The target was bacterial thioredoxin: MPASDTPLDVNATDFDDIIQQASVPVLVDFWASWCGPCQAAAPEVAKLAKSNAGKALVLKVNTEQQQALAARYGVRSIPFFAVFKNGQIHWQQAGLMSAAQLNQALHS

We started from this antibody Fv, numbered sequentially along each chain (H: heavy, L: light, no prefix for the target): VH: EVTLKESGPALVKPTQTLTLTCTFSGFSLSDPDVAVGWIRQPPGKALEWLANIFWRDKKYYNPSLKNRLTISKDTSKNQVVLTMTNMDPVDTATYYCARLYNLIFDVWGQGTMVTVSS VL: DIQMTQSPSSLSASVGDRVTITCLASEDIISMLAWYQQKPGKAPKLLIYAADDLESGVPSRFSGSGSGTDYTLTISSLQPEDFATYYCQQYFKSSWTFGGGTKVEIK

All the structures and binding effects here came from a model, so experiments might tell a different story.

## Round 1

We began with L:D53N and L:F92L, and computed binding went down sharply. L:D53 had formed a salt bridge with R76, while L:F92 had rested against T63 and Q67. The variant could not be placed reliably on the target. Losing either the charge or the aromatic ring could have been responsible.

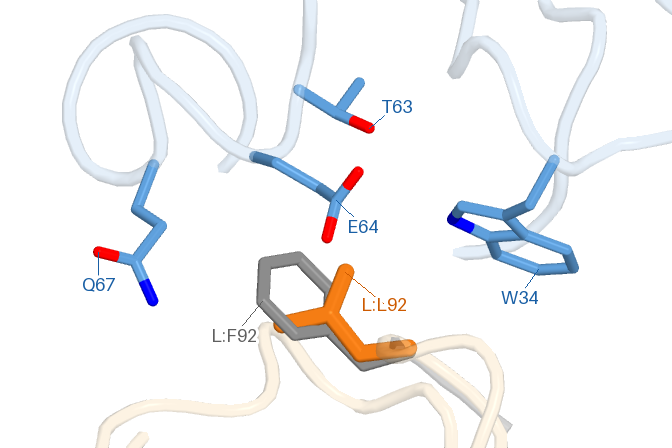
L:F92L laid onto the earlier pose near W34, T63, E64 and Q67, with the old side chain gray, the new one orange and target residues blue. These views use one predicted model apiece and draw its polar contacts as dashes; a bond that most other predictions lack is treated as absent in the text.

## Round 2

H:F54Y with H:W55H came out behind the starting design in the prediction. In CDR-H2, the tyrosine kept the contact with G36 and added P37. But the tryptophan had covered G36 and A40 and hydrogen-bonded to the G36 backbone, whereas histidine only grazed A40. That loss probably outweighed the gains, which included a backbone hydrogen bond from L:F92 to W34.

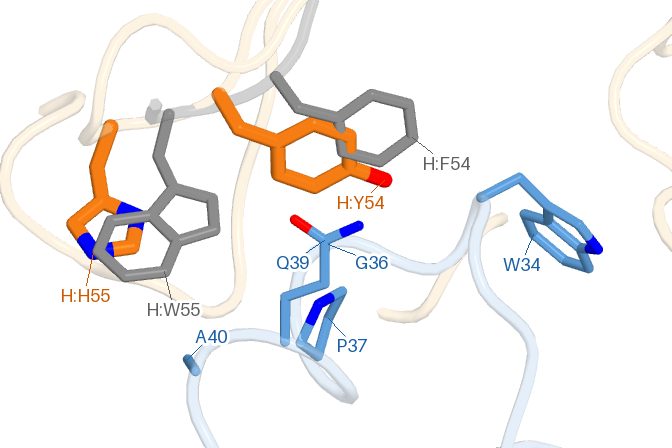
H:F54Y and H:W55H beside G36, P37 and A40.

## Round 3

With H:K58T and L:K93S, predicted affinity rose, and this became the running best. Threonine gave up most of the lysine's contact with Q39, and position L:93 only brushed W34 and E64 before and after. Nearby, L:D28 gained packing against Q67, and L:F92 against E64. Trimming a long, charged side chain may have let the light-chain loops settle closer, though this round could not separate the two changes.

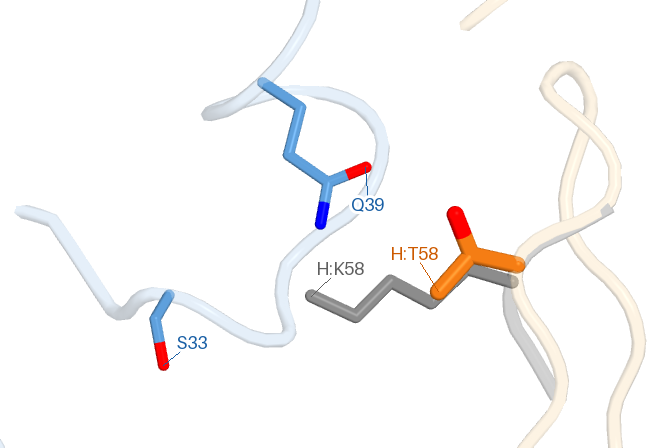
H:K58T near S33 and Q39.

## Round 4

H:Y60R was predicted to diminish binding greatly. Arginine still lay against W34, as tyrosine had, but L:D28 lost its packing on Q67. So small a shift hardly explained the drop; perhaps a positive charge was poorly tolerated at this hydrophobic contact.

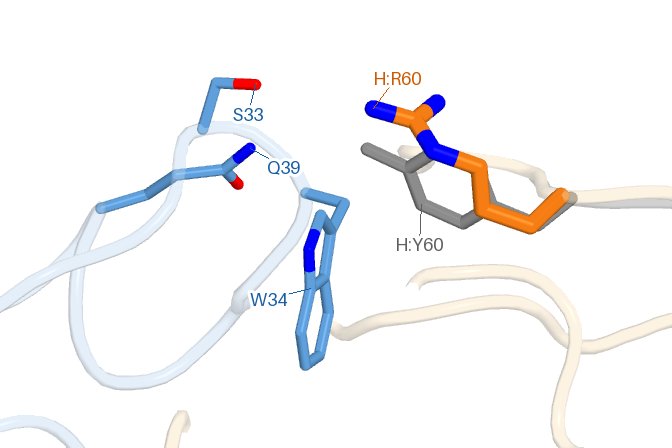
H:Y60R with S33, W34 and Q39.

## Round 5

Next came L:M32I, and predicted affinity fell steeply. This CDR-L1 methionine had stretched along R76, S77 and I78, and with isoleucine the model found no dependable binding arrangement. Both are hydrophobic, so shape was the likely issue: a flexible, unbranched chain can follow a target loop where a branched one cannot.

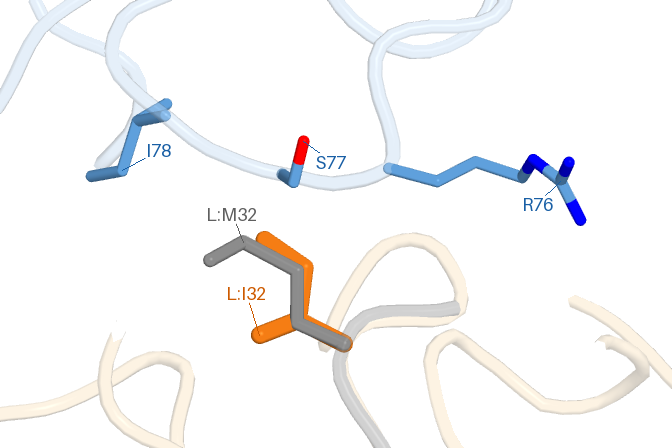
L:M32I overlaid on the earlier pose beside R76, S77 and I78.

## Round 6

The pair L:S31G and L:M32Y came out far behind in the prediction. Both original residues had touched R76, and the variant's position on the target was uncertain. A rigid tyrosine may have fitted the methionine's space badly, or glycine may have loosened the loop.

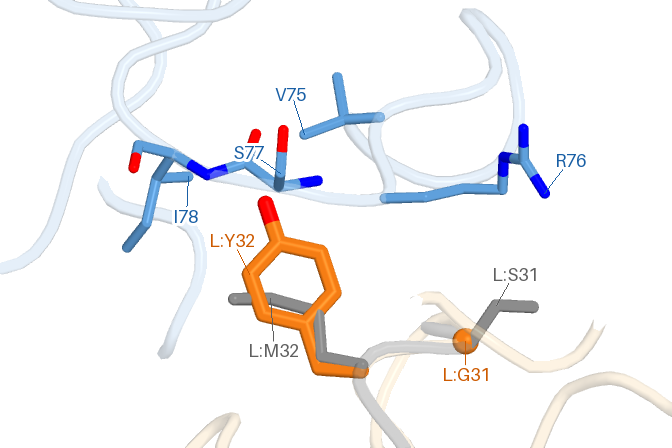
L:S31G and L:M32Y superimposed on the earlier pose along V75, R76, S77 and I78.

## Round 7

Computed binding went far down with L:F92T. In the running best, this CDR-L3 ring spanned T63, E64 and Q67. Even polar residues offer carbon surfaces for a ring to lie on, and threonine was presumably too small to cover them. No convincing complex emerged.

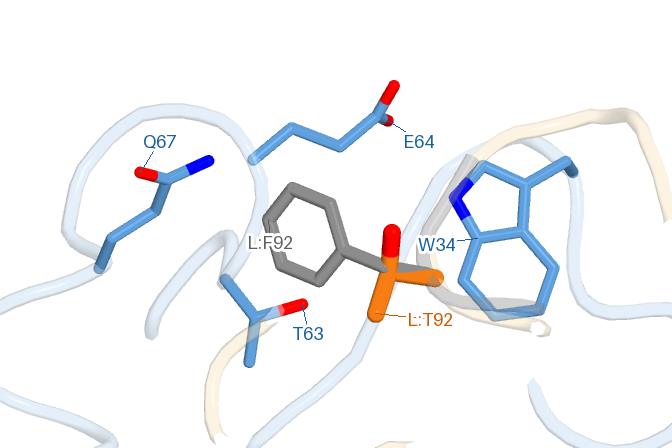
L:F92T among W34, T63, E64 and Q67.

## Round 8

H:D33E, in CDR-H1, was predicted to boost binding and joined the running best. Aspartate had scarcely reached P37 and L96, while glutamate settled against L96. Notice that the charge stayed the same, so the extra methylene apparently helped by extending the side chain's reach.

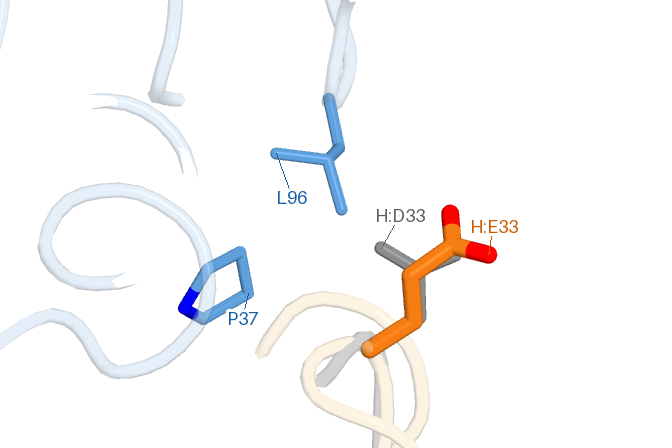
H:D33E next to P37 and L96.

## Round 9

One position earlier, H:P32Y made predicted affinity fall a long way. Proline had nestled against A40 and L96, and the tyrosine variant gave no trustworthy pose. The large ring may have crowded that spot, and the loop may also have needed proline's stiffness.

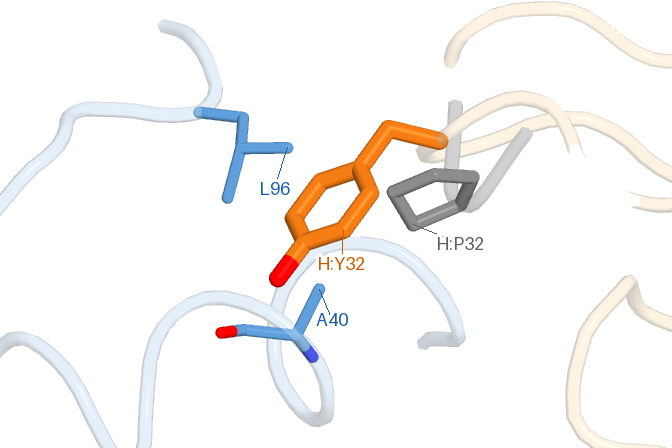
H:P32Y laid onto the earlier pose by A40 and L96.

## Round 10

With L:S94V, computed binding went down heavily. Serine had sat against W34, and with valine the model could not settle on a complex. You might expect a greasier residue to suit tryptophan, but this position seemed to need serine's small size or its hydroxyl.

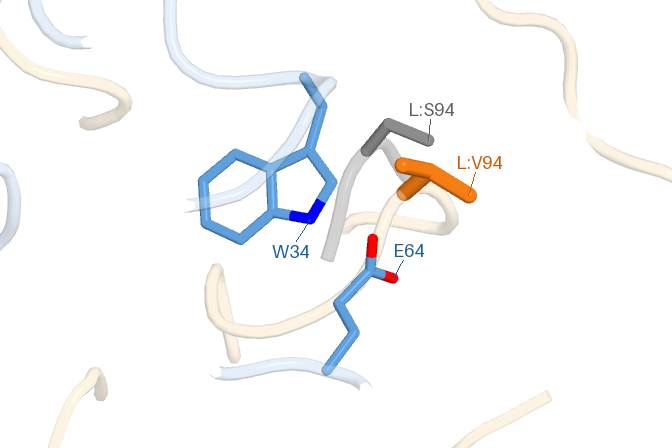
L:S94V near W34 and E64.

## Round 11

Next door, L:S93W was predicted to diminish binding severely. Serine had only skimmed W34 and E64, yet tryptophan left the docking unresolved. Light contact need not mean spare room, and the indole may have collided with the target or distorted CDR-L3.

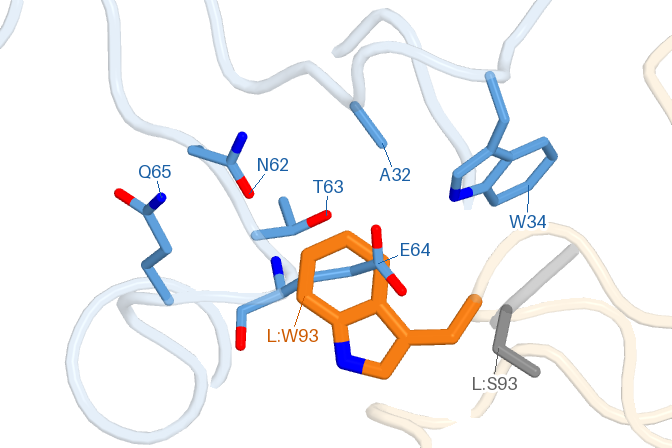
L:S93W overlaid on the earlier pose near W34, N62, T63 and E64.

## Round 12

Predicted affinity fell with H:W55M. Methionine made no lasting target contact, giving up the packing on G36 and A40 and the hydrogen bond to the G36 backbone. New hydrogen bonds from H:T58 and H:Y60 to Q39 did not make up for it. Together with round 2, this suggested a need for tryptophan's combination of broad ring and hydrogen-bond donor.

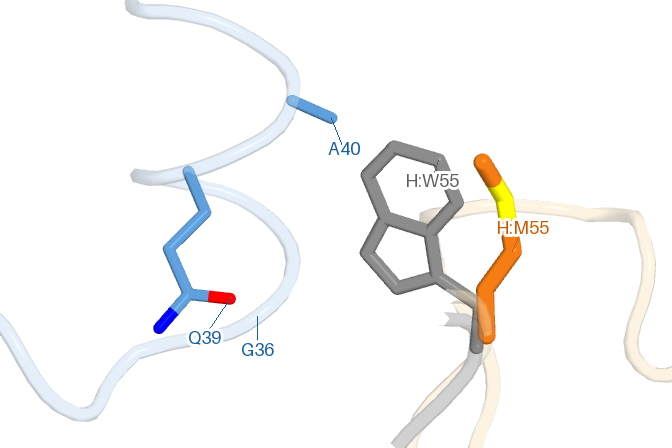
H:W55M facing G36, Q39 and A40.

## Round 13

L:W96K came out ahead in the prediction and was carried into the running best. Tryptophan had pressed against W34, which lysine hardly touched. Meanwhile L:F92 gained a backbone hydrogen bond to W34, and L:M32 lost its contact with S77. Removing bulk may have let CDR-L3 sit better around W34, although the contacts did not establish that.

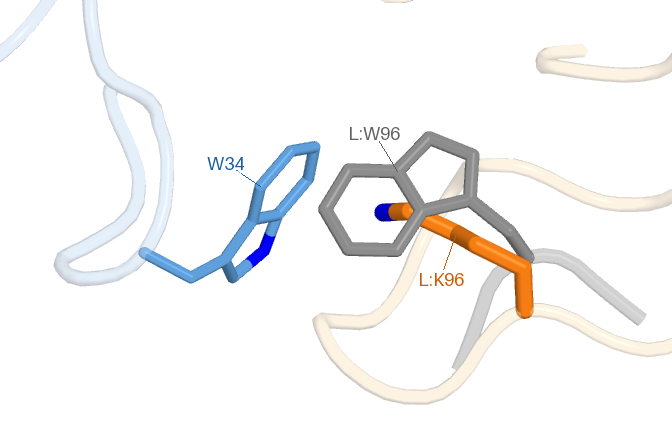
L:W96K beside W34.

## Round 14

H:Y60L and H:N102R together left computed binding about level, so the running best stood. Leucine preserved the packing on W34, and position H:102 had no stable target contact either way. Elsewhere, H:T58 gained a hydrogen bond to Q39 and L:K96 packed against W34, while the L:D28 packing on Q67 and the L:F92 hydrogen bond disappeared. Unlike arginine in round 4, a hydrophobic residue seemed an adequate substitute at H:60.

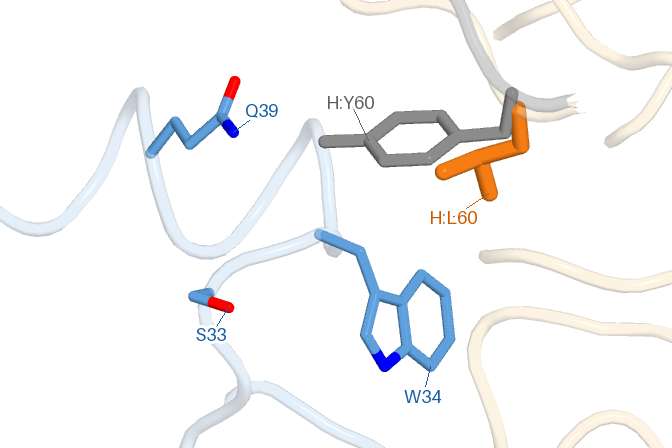
H:Y60L with S33, W34 and Q39.

## Round 15

H:T58K restored the original lysine, and predicted affinity barely moved, so threonine stayed. Both residues made only glancing contact with Q39. That pointed to L:K93S as the likelier source of the gain in round 3, though the surrounding design had since changed.

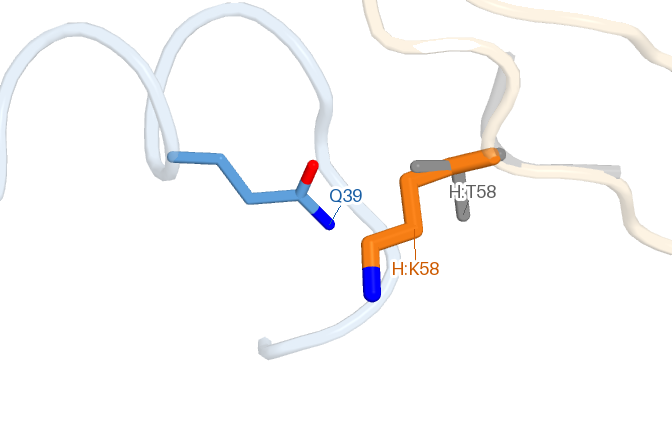
H:T58K near Q39.

## Round 16

On its own, H:N102R finished about even in the prediction and was not kept. Neither asparagine nor arginine engaged the target consistently from this CDR-H3 position. This also supported reading H:Y60L in round 14 as roughly neutral.

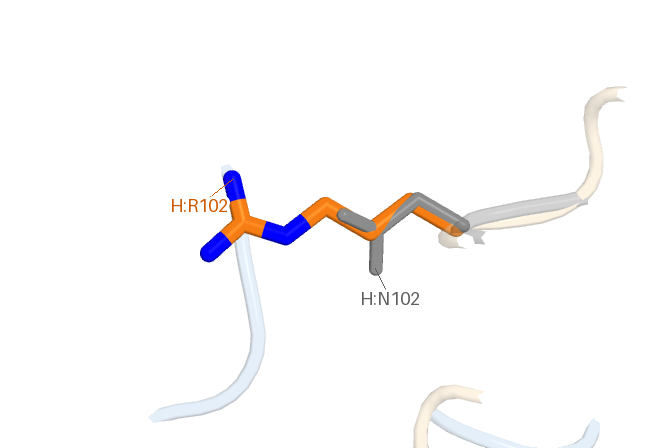
H:N102R, with no target residue close enough to draw.

## Round 17

L:F92N sent computed binding sharply down. Phenylalanine had covered T63, E64 and Q67 while its backbone hydrogen-bonded to W34; asparagine merely brushed W34 and Q67. The losses reached the heavy chain, where H:W55 let go of G36 and H:L103 of I78. The ring therefore seemed to help seat the whole Fv.

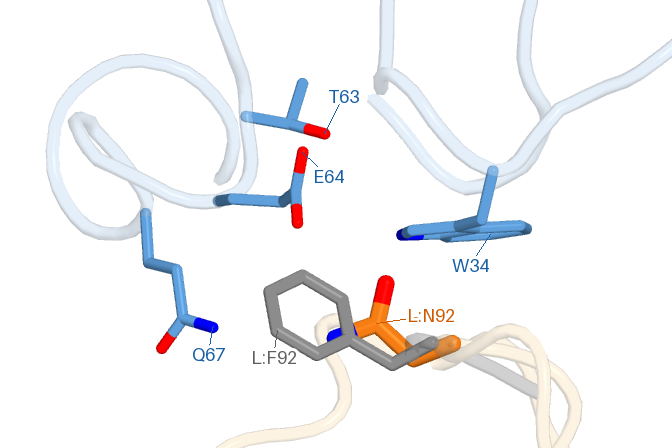
L:F92N among W34, T63, E64 and Q67.

## What the predictions favored

The best design overall was the one from round 13, carrying H:D33E, H:K58T, L:K93S and L:W96K. Its interface was modelled with confidence, and it came out far ahead of the start in the prediction.

Its sequence was: VH: EVTLKESGPALVKPTQTLTLTCTFSGFSLSDPEVAVGWIRQPPGKALEWLANIFWRDTKYYNPSLKNRLTISKDTSKNQVVLTMTNMDPVDTATYYCARLYNLIFDVWGQGTMVTVSS VL: DIQMTQSPSSLSASVGDRVTITCLASEDIISMLAWYQQKPGKAPKLLIYAADDLESGVPSRFSGSGSGTDYTLTISSLQPEDFATYYCQQYFSSSKTFGGGTKVEIK

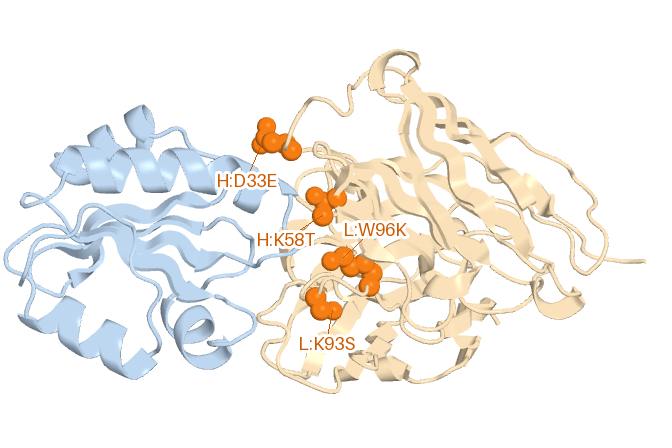
The whole final complex, with the target pale blue, the binder pale orange and side chains that differ from the start as orange spheres.

So what did this thioredoxin want from a binder? The predictions favored two aromatic anchors: phenylalanine at L:92 across T63, E64 and Q67, and tryptophan at H:55 over G36 and A40. Around W34, they favored hydrophobic side chains at H:54, H:60 and H:103, with a small serine at L:94. R76 was held by a flexible methionine at L:32 and by salt bridges from L:D52 and L:D53, although neither charge was tested alone. By L96, the preference was for proline at H:32 and glutamate at H:33.

The predictions argued against shrinking either anchor, putting arginine at H:60, or introducing bulky or branched residues at H:32, L:32, L:93 and L:94. Positions H:58 and H:102 tolerated the changes tried. And more contact was not always preferred: at L:96, the model favored a lysine that hardly reached W34 over a tryptophan that lay against it.